# Interface substitutions in a minibinder against very short patch repair endonuclease

The starting design was a three-helix, 63-residue minibinder that laid its second helix across very short patch repair endonuclease, a bacterial DNA repair enzyme.

Target sequence: MADKLTRVRRSWNMSRIKGRDTRPELRLRSLLHRAGFRFRLHAKQLPGRPDVLLPKYRTAIFVHGCFWHRHPGCLNATTPSTRRKFWQDKFDGNVRRDQRNLAALKAAGWTVYTIWECDLERDAEGAVRRLTNEIRGEG

Starting design: SKRDEAAEVLAEFDREFEEAGNPSEEALYRRVRMLISLQDWFTENGLREEMEALAEKIIKRSQ

Predicted complex (target, then binder):
Amino acid sequence: MADKLTRVRRSWNMSRIKGRDTRPELRLRSLLHRAGFRFRLHAKQLPGRPDVLLPKYRTAIFVHGCFWHRHPGCLNATTPSTRRKFWQDKFDGNVRRDQRNLAALKAAGWTVYTIWECDLERDAEGAVRRLTNEIRGEG
Amino acid sequence: SKRDEAAEVLAEFDREFEEAGNPSEEALYRRVRMLISLQDWFTENGLREEMEALAEKIIKRSQ
Repeated sequence: MADKLTRVRRSWNMSRIKGRDTRPELRLRSLLHRAGFRFRLHAKQLPGRPDVLLPKYRTAIFVHGCFWHRHPGCLNATTPSTRRKFWQDKFDGNVRRDQRNLAALKAAGWTVYTIWECDLERDAEGAVRRLTNEIRGEG
Repeated sequence: SKRDEAAEVLAEFDREFEEAGNPSEEALYRRVRMLISLQDWFTENGLREEMEALAEKIIKRSQ
């Protein structure tokens, strides 16, 4: 149990120190780079502005926070006990927007993957290895 | 305003933390994970430092 909080504190402190660039998406980028992938960091014109693009594979990758993007079945996807209408509206909007962005990317010929922050927290190397195996197998 | 709304939400999280009594380590972990997932939202509303202060308080309580 203490190990979980130590990992969260370490991850959070790095995020504070480096700002947006030390976020889970940067951990993903570092692991992809070590696995030999070339990627682009900016997808301003693409639906949802994916965190990582792999143009060679026409693949877009999102890194989603479990609470904000409502990771199904996840203990971190809690609902606050107060302001329930506000949160329900916010969550419904987020989910609807995510679904629209996914559909638009697929319609434009992109393969889309989502990695949840909890998976990166628990086992970043394992999560990225599974992802890279899927990308290479579907090429 | 959007900032006022976000500030009220953050104050409610802070109040809930202060009123929790003796929360389990797991409850503290989930609360910190929730705040991290909201970091962009608080940052967009000029409340990054306030959110970080709450998260630090929760982390320190677990030590």

Binder helix 2 covered the target's aromatic patch of Phe67, Trp68, Phe86 and Trp87. Helix 1 ran beside the target loop from Pro80 to Arg83, while helix 3 leaned on the target's N-terminal helix around Trp12. All structures and changes in binding described here came from computation, not from experiment.

## 1. Val9→Phe

The first candidate carried Val9→Phe in helix 1, and predicted affinity fell sharply. Valine had rested against target Phe86 and Trp87, whereas the variant could not be placed reliably. The ring may have been too bulky for that space.

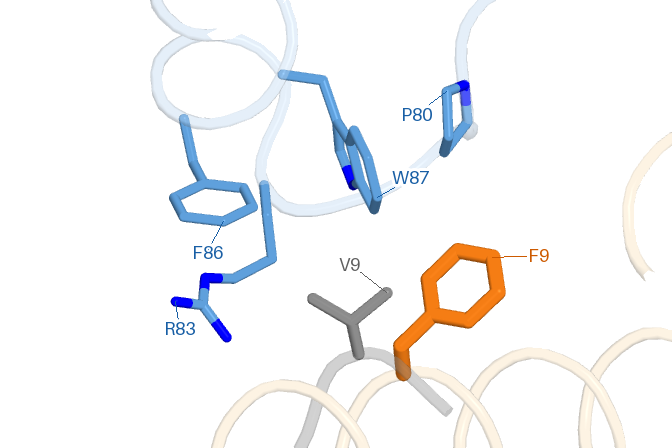
Val9→Phe, with the old side chain in gray, the new one in orange, and target Pro80, Arg83, Phe86 and Trp87 in blue. Dashes in these pictures mark polar contacts in a single prediction; the description keeps to bonds found in a majority of the models.

## 2. Leu38→Met

With Leu38→Met in helix 2, computed binding went up, and this candidate became the working design. Both side chains touched target Phe67, Trp68 and Trp87, but flexible, unbranched methionine perhaps fitted the rings more closely. Elsewhere, binder Arg30 gained a hydrogen bond to target Asn76, while some peripheral packing was lost.

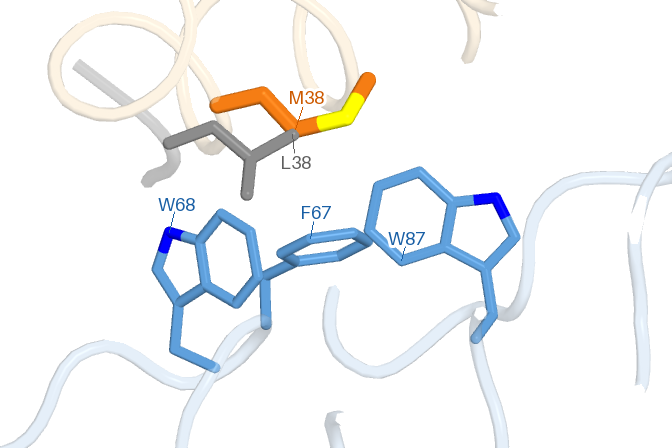
Leu38→Met beside target Phe67, Trp68 and Trp87.

## 3. Met34→Glu

Met34→Glu, one turn earlier in helix 2, ranked far lower than the working design. Methionine had lain against target Phe67, Thr78 and Pro80. Glutamate kept Phe67 and hydrogen-bonded to Thr78, but the binder shifted and lost its packing against Pro80. The new bond probably could not repay the cost of partly burying a charge.

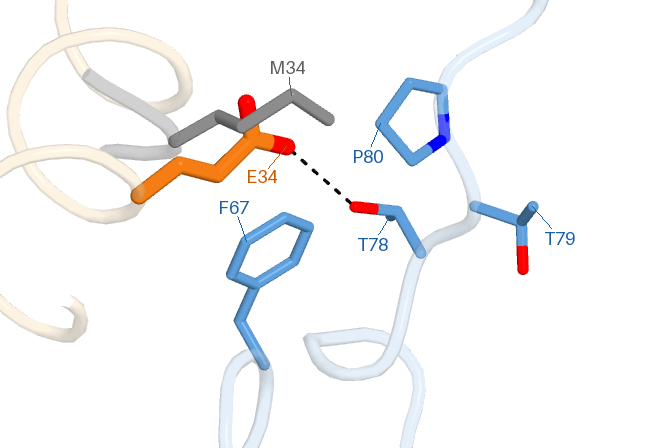
Met34→Glu with target Phe67, Thr78, Thr79 and Pro80.

## 4. Ile36→Leu

Predicted affinity fell steeply with Ile36→Leu in helix 2. Isoleucine had packed against target Trp12, and the leucine variant gave no dependable binding geometry. Because the two residues are isomers, the result suggested that side-chain shape mattered here, beyond hydrophobicity alone.

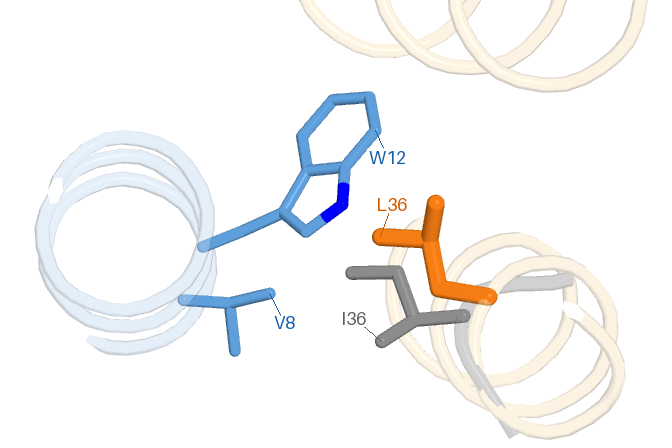
Ile36→Leu near target Val8 and Trp12, with the variant superimposed on the earlier design's pose.

## 5. Trp41→Phe

Trp41→Phe, late in helix 2, sent computed binding far down. Tryptophan had spanned target Trp68, Phe86 and Trp87, whereas phenylalanine reached only Trp68. The binder moved and gained contacts with target Trp12 and Arg16, but these apparently could not replace the broad coverage of the indole ring.

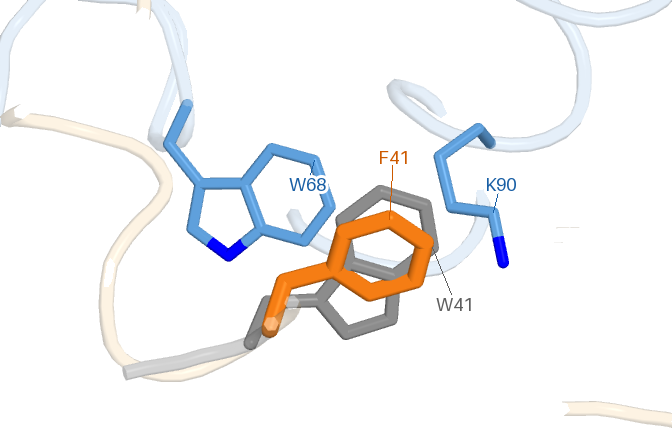
Trp41→Phe with target Trp68 and Lys90, the old binder overlaid on the new pose.

## 6. Met34→Phe

The candidate bearing Met34→Phe ranked much lower. Its placement was too uncertain to show what became of methionine's contacts with target Phe67, Thr78 and Pro80. A rigid ring, although hydrophobic, presumably could not follow the same path between the aromatic patch and the loop.

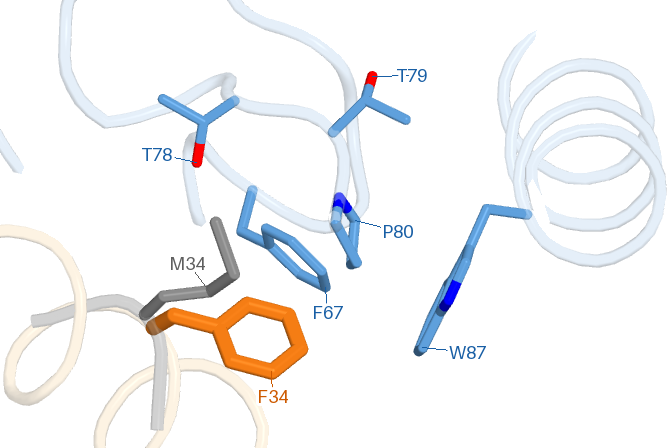
Met34→Phe, laid onto the earlier design's pose, among target Phe67, Thr78, Thr79, Pro80 and Trp87.

## 7. Val32→Ala

After Val32→Ala in helix 2, predicted affinity fell. Valine had touched target Leu5 in the working design, but alanine found no lasting partner. The binder shifted, gaining contacts with target Phe86 and Lys90 while losing others with Asn76, Pro80 and Ser81. Valine's extra bulk may have helped to steady the helix.

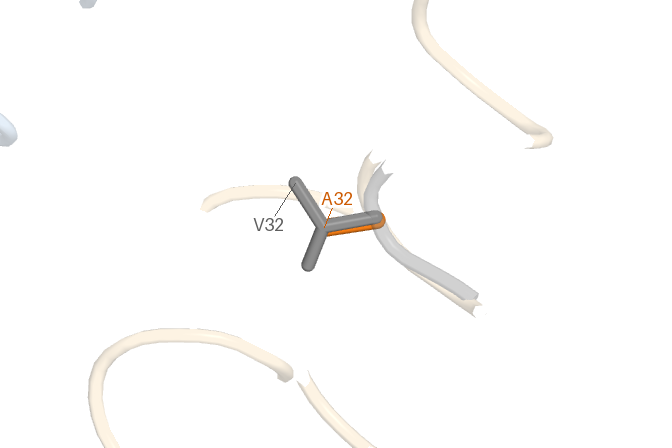
Val32→Ala, with the old binder overlaid on the new pose and no target residue near enough to draw.

## 8. Glu12→Asp

Glu12→Asp in helix 1 ranked higher and was carried forward alongside Met38. Glutamate had only grazed target Thr82. Aspartate packed against that residue, hydrogen-bonded to it and formed a salt bridge with target Arg83. The shorter side chain seemingly held the same charge at a better distance from the loop, although binder Arg30 lost its bond to target Asn76.

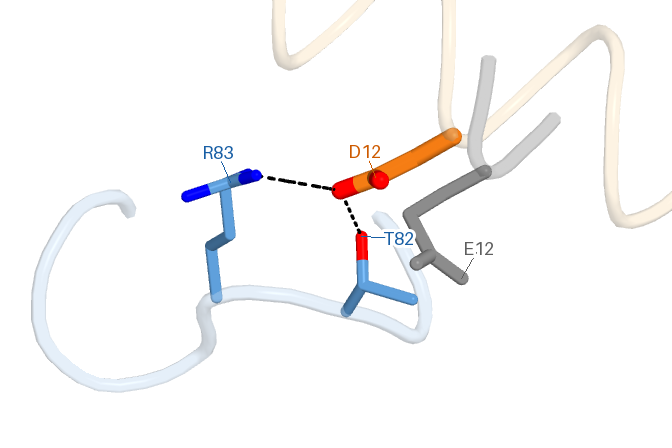
Glu12→Asp next to target Thr82 and Arg83.

## 9. Glu52→Ile and Glu56→Arg

Glu52→Ile and Glu56→Arg were made together in helix 3; predicted affinity rose, and both entered the working design. Glu52 had packed against target Trp12 and paired with Arg16, while Glu56 had paired with target Arg9. Now Ile52 made a hydrophobic contact with target Ile17, and Arg56 merely brushed target Met14, Ile17 and Lys18.

The binder also resettled along the target's N-terminal helix. Its Glu26 exchanged target Lys4 for Arg9, and its Tyr29 came to lie against target Arg9 and Asn13. This candidate alone could not show which substitution was responsible.

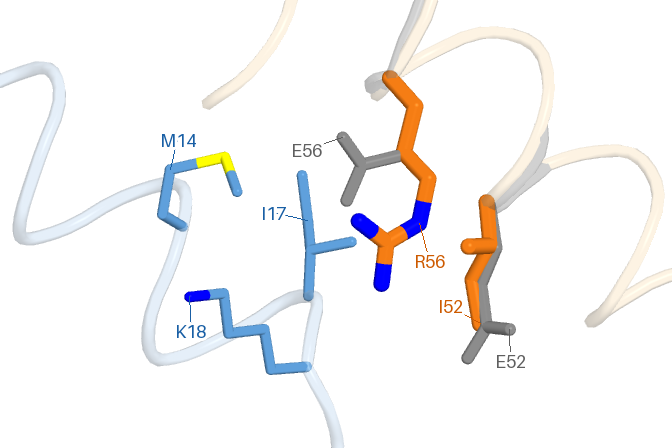
Glu52→Ile and Glu56→Arg with target Met14, Ile17 and Lys18, the old binder superimposed on the new pose.

## 10. Met38→Leu and Ile59→Val

Combining Met38→Leu in helix 2 with Ile59→Val in helix 3 brought computed binding down sharply. Leucine retained methionine's aromatic partners. Ile59 had touched target Arg10, Asn13 and Met14, of which the smaller valine kept only Met14. Leucine had already ranked below methionine, so both changes plausibly contributed, in unknown shares.

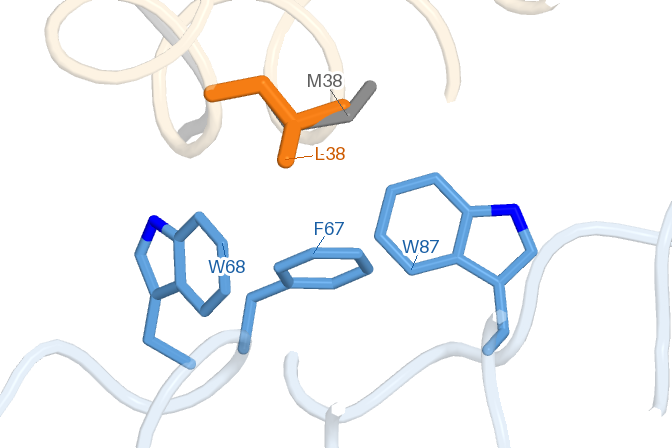
Met38→Leu against target Phe67, Trp68 and Trp87.

## 11. Glu16→Tyr

Glu16→Tyr, near the end of helix 1, ranked lower. Glutamate's hydrogen bond to target Ser81 disappeared, and tyrosine made no persistent contact in its place. As the binder moved, its Asp12 also lost the hydrogen bond to target Thr82. A carboxylate seemed better suited than a large ring to this hydroxyl-rich loop.

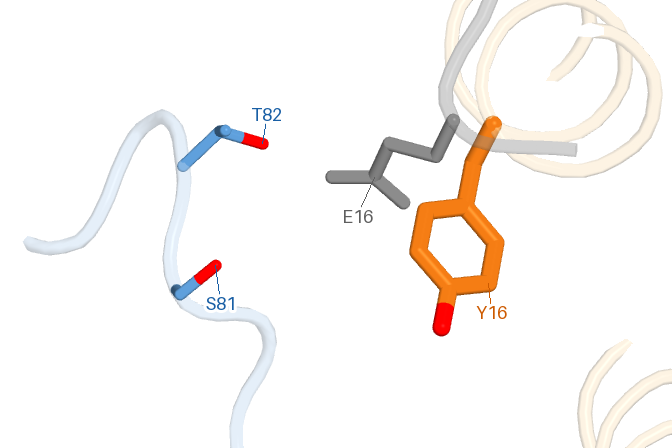
Glu16→Tyr alongside target Ser81 and Thr82.

## 12. Asp12→Leu and Tyr29→Glu

When Asp12→Leu in helix 1 accompanied Tyr29→Glu in helix 2, predicted affinity fell a long way. Leucine packed against target Arg83 but could not replace aspartate's hydrogen bond to Thr82. Glu29 traded tyrosine's packing against target Arg9 and Asn13 for a salt bridge to Arg9, while binder Glu26 and Arg33 lost their own salt bridges. Neither substitution could be blamed individually.

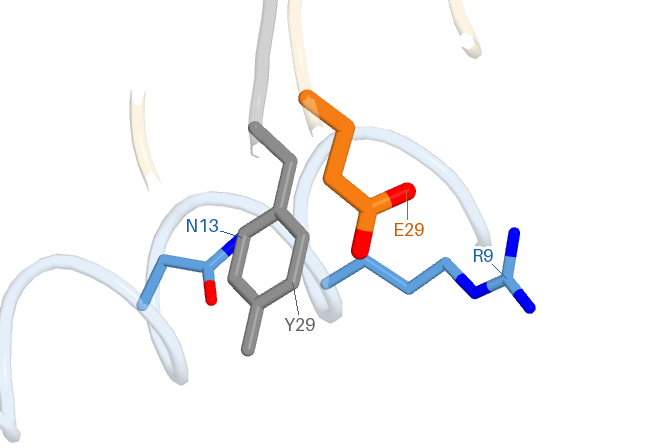
Tyr29→Glu near target Arg9 and Asn13.

## 13. Val9→Trp

Computed binding went down heavily with Val9→Trp. Valine had touched only target Trp87 in the working design; tryptophan also reached Pro80 and Arg83 and hydrogen-bonded to Thr82. However, binder Asp12 lost its bond to Thr82, and binder Met34 came away from target Phe67 and Thr78. As with phenylalanine, crowding was a likely cause, with the ring gaining contacts at its neighbours' expense.

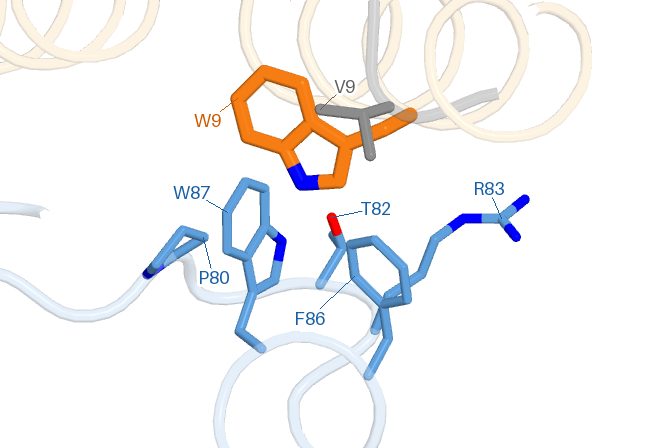
Val9→Trp among target Pro80, Thr82, Arg83, Phe86 and Trp87.

## 14. Met34→Pro

Met34→Pro ranked lower than the working design. Proline kept target Phe67 but reached neither Thr78 nor Pro80, and the repositioned binder lost hydrogen bonds to target Ser81 and Thr82. Besides being short, proline lacks a backbone amide hydrogen and may have distorted helix 2.

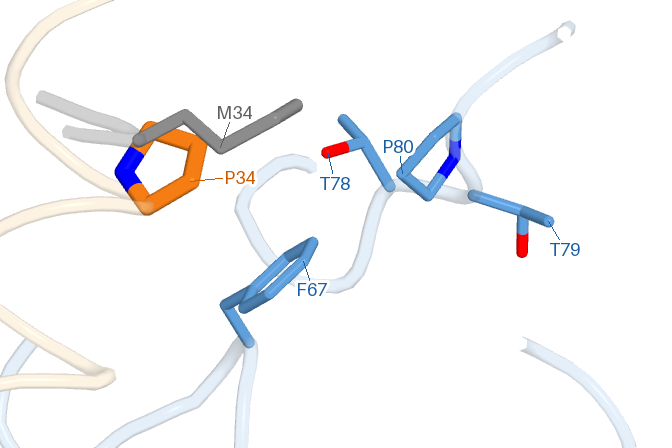
Met34→Pro beside target Phe67, Thr78, Thr79 and Pro80.

## 15. Met38→Val

With Met38→Val, predicted affinity fell. Valine still met target Phe67, Trp68 and Trp87, but neighbouring binder Met34 lost target Thr78 and Pro80. Like leucine, branched valine may have fitted the aromatic surface less well than methionine despite having the same partners.

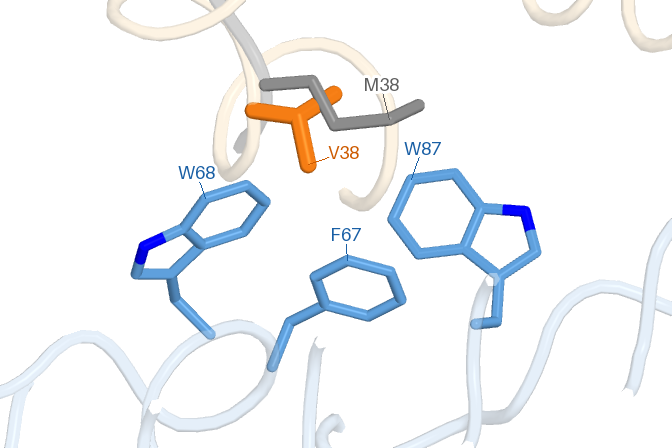
Met38→Val facing target Phe67, Trp68 and Trp87.

## 16. Glu26→Tyr

Glu26→Tyr, early in helix 2, left computed binding about level and was not retained. The salt bridge with target Arg9 gave way to packing against the same residue, and binder Gln39 gained a hydrogen bond to the backbone of target Arg16. Arginine can partner either a carboxylate or an aromatic ring, which may explain the even exchange.

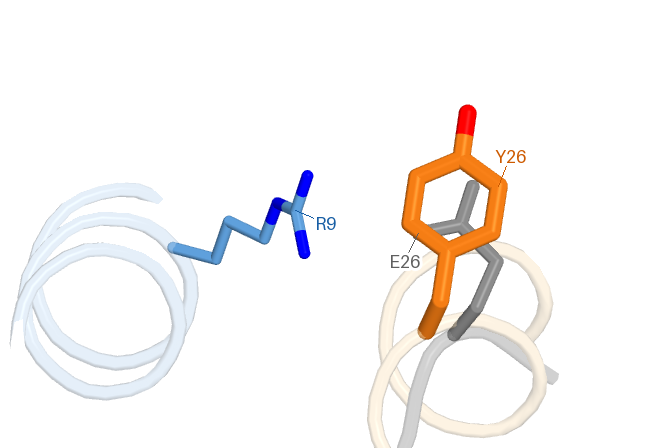
Glu26→Tyr with target Arg9.

## 17. Arg56→Glu

The reversion Arg56→Glu ranked about the same, so the working design kept arginine. Arginine had only skimmed target Met14, Ile17 and Lys18, and glutamate scarcely reached Lys18. This indifference to charge implied that Ile52 had supplied most of the benefit when positions 52 and 56 changed together.

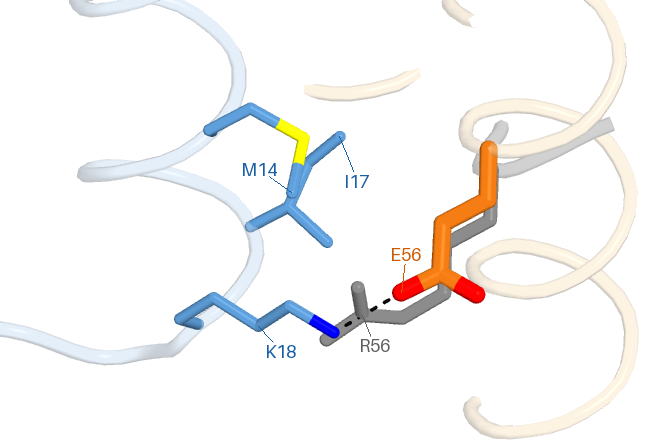
Arg56→Glu near target Met14, Ile17 and Lys18.

## 18. Tyr29→Leu and Met34→Asn

Pairing Tyr29→Leu with Met34→Asn in helix 2 produced a large fall in predicted affinity. Leucine sustained none of tyrosine's contacts with target Arg9 and Asn13. Asparagine kept target Phe67 and made a backbone hydrogen bond with Trp68, but gave up Thr78 and Pro80 as the binder shifted. Lost packing at either position could have contributed.

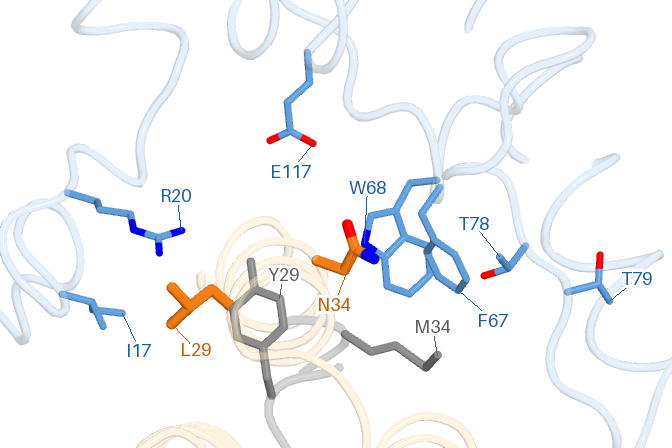
Tyr29→Leu and Met34→Asn with target Ile17, Arg20, Phe67, Trp68, Thr78, Thr79 and Glu117.

## The final design and the target's preferences

The best design overall was candidate 9, which carried Glu12→Asp, Leu38→Met, Glu52→Ile and Glu56→Arg. It ranked far higher than the start, and its interface was predicted with confidence.

Final design: SKRDEAAEVLADFDREFEEAGNPSEEALYRRVRMLISMQDWFTENGLREEMIALARKIIKRSQ

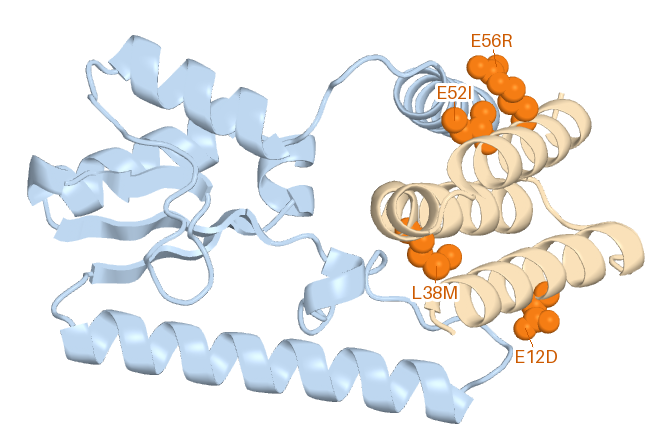
The whole final complex, with the target in pale blue, the binder in pale orange and side chains that differ from the start as orange spheres.

The predictions favored a hydrophobic centre on binder helix 2: methionine at 34 between target Phe67 and the Thr78–Pro80 stretch, methionine at 38 on the aromatic patch, and tryptophan at 41 spanning target Trp68, Phe86, Trp87 and Lys90. On helix 1 they favored a compact valine at 9, with Asp12 and Glu16 hydrogen-bonding to target Thr82 and Ser81. Against the target's N-terminal helix they preferred binder Val32, Ile36 and Ile52, and possibly Tyr29 and Ile59, which were changed only in combination with other residues. Binder positions 26 and 56 tolerated the alternatives tried.

The predictions disfavored large rings at binder positions 9 and 16, every tested replacement of Met34, branched residues at 38, leucine at 36, and smaller side chains at 32 or 41.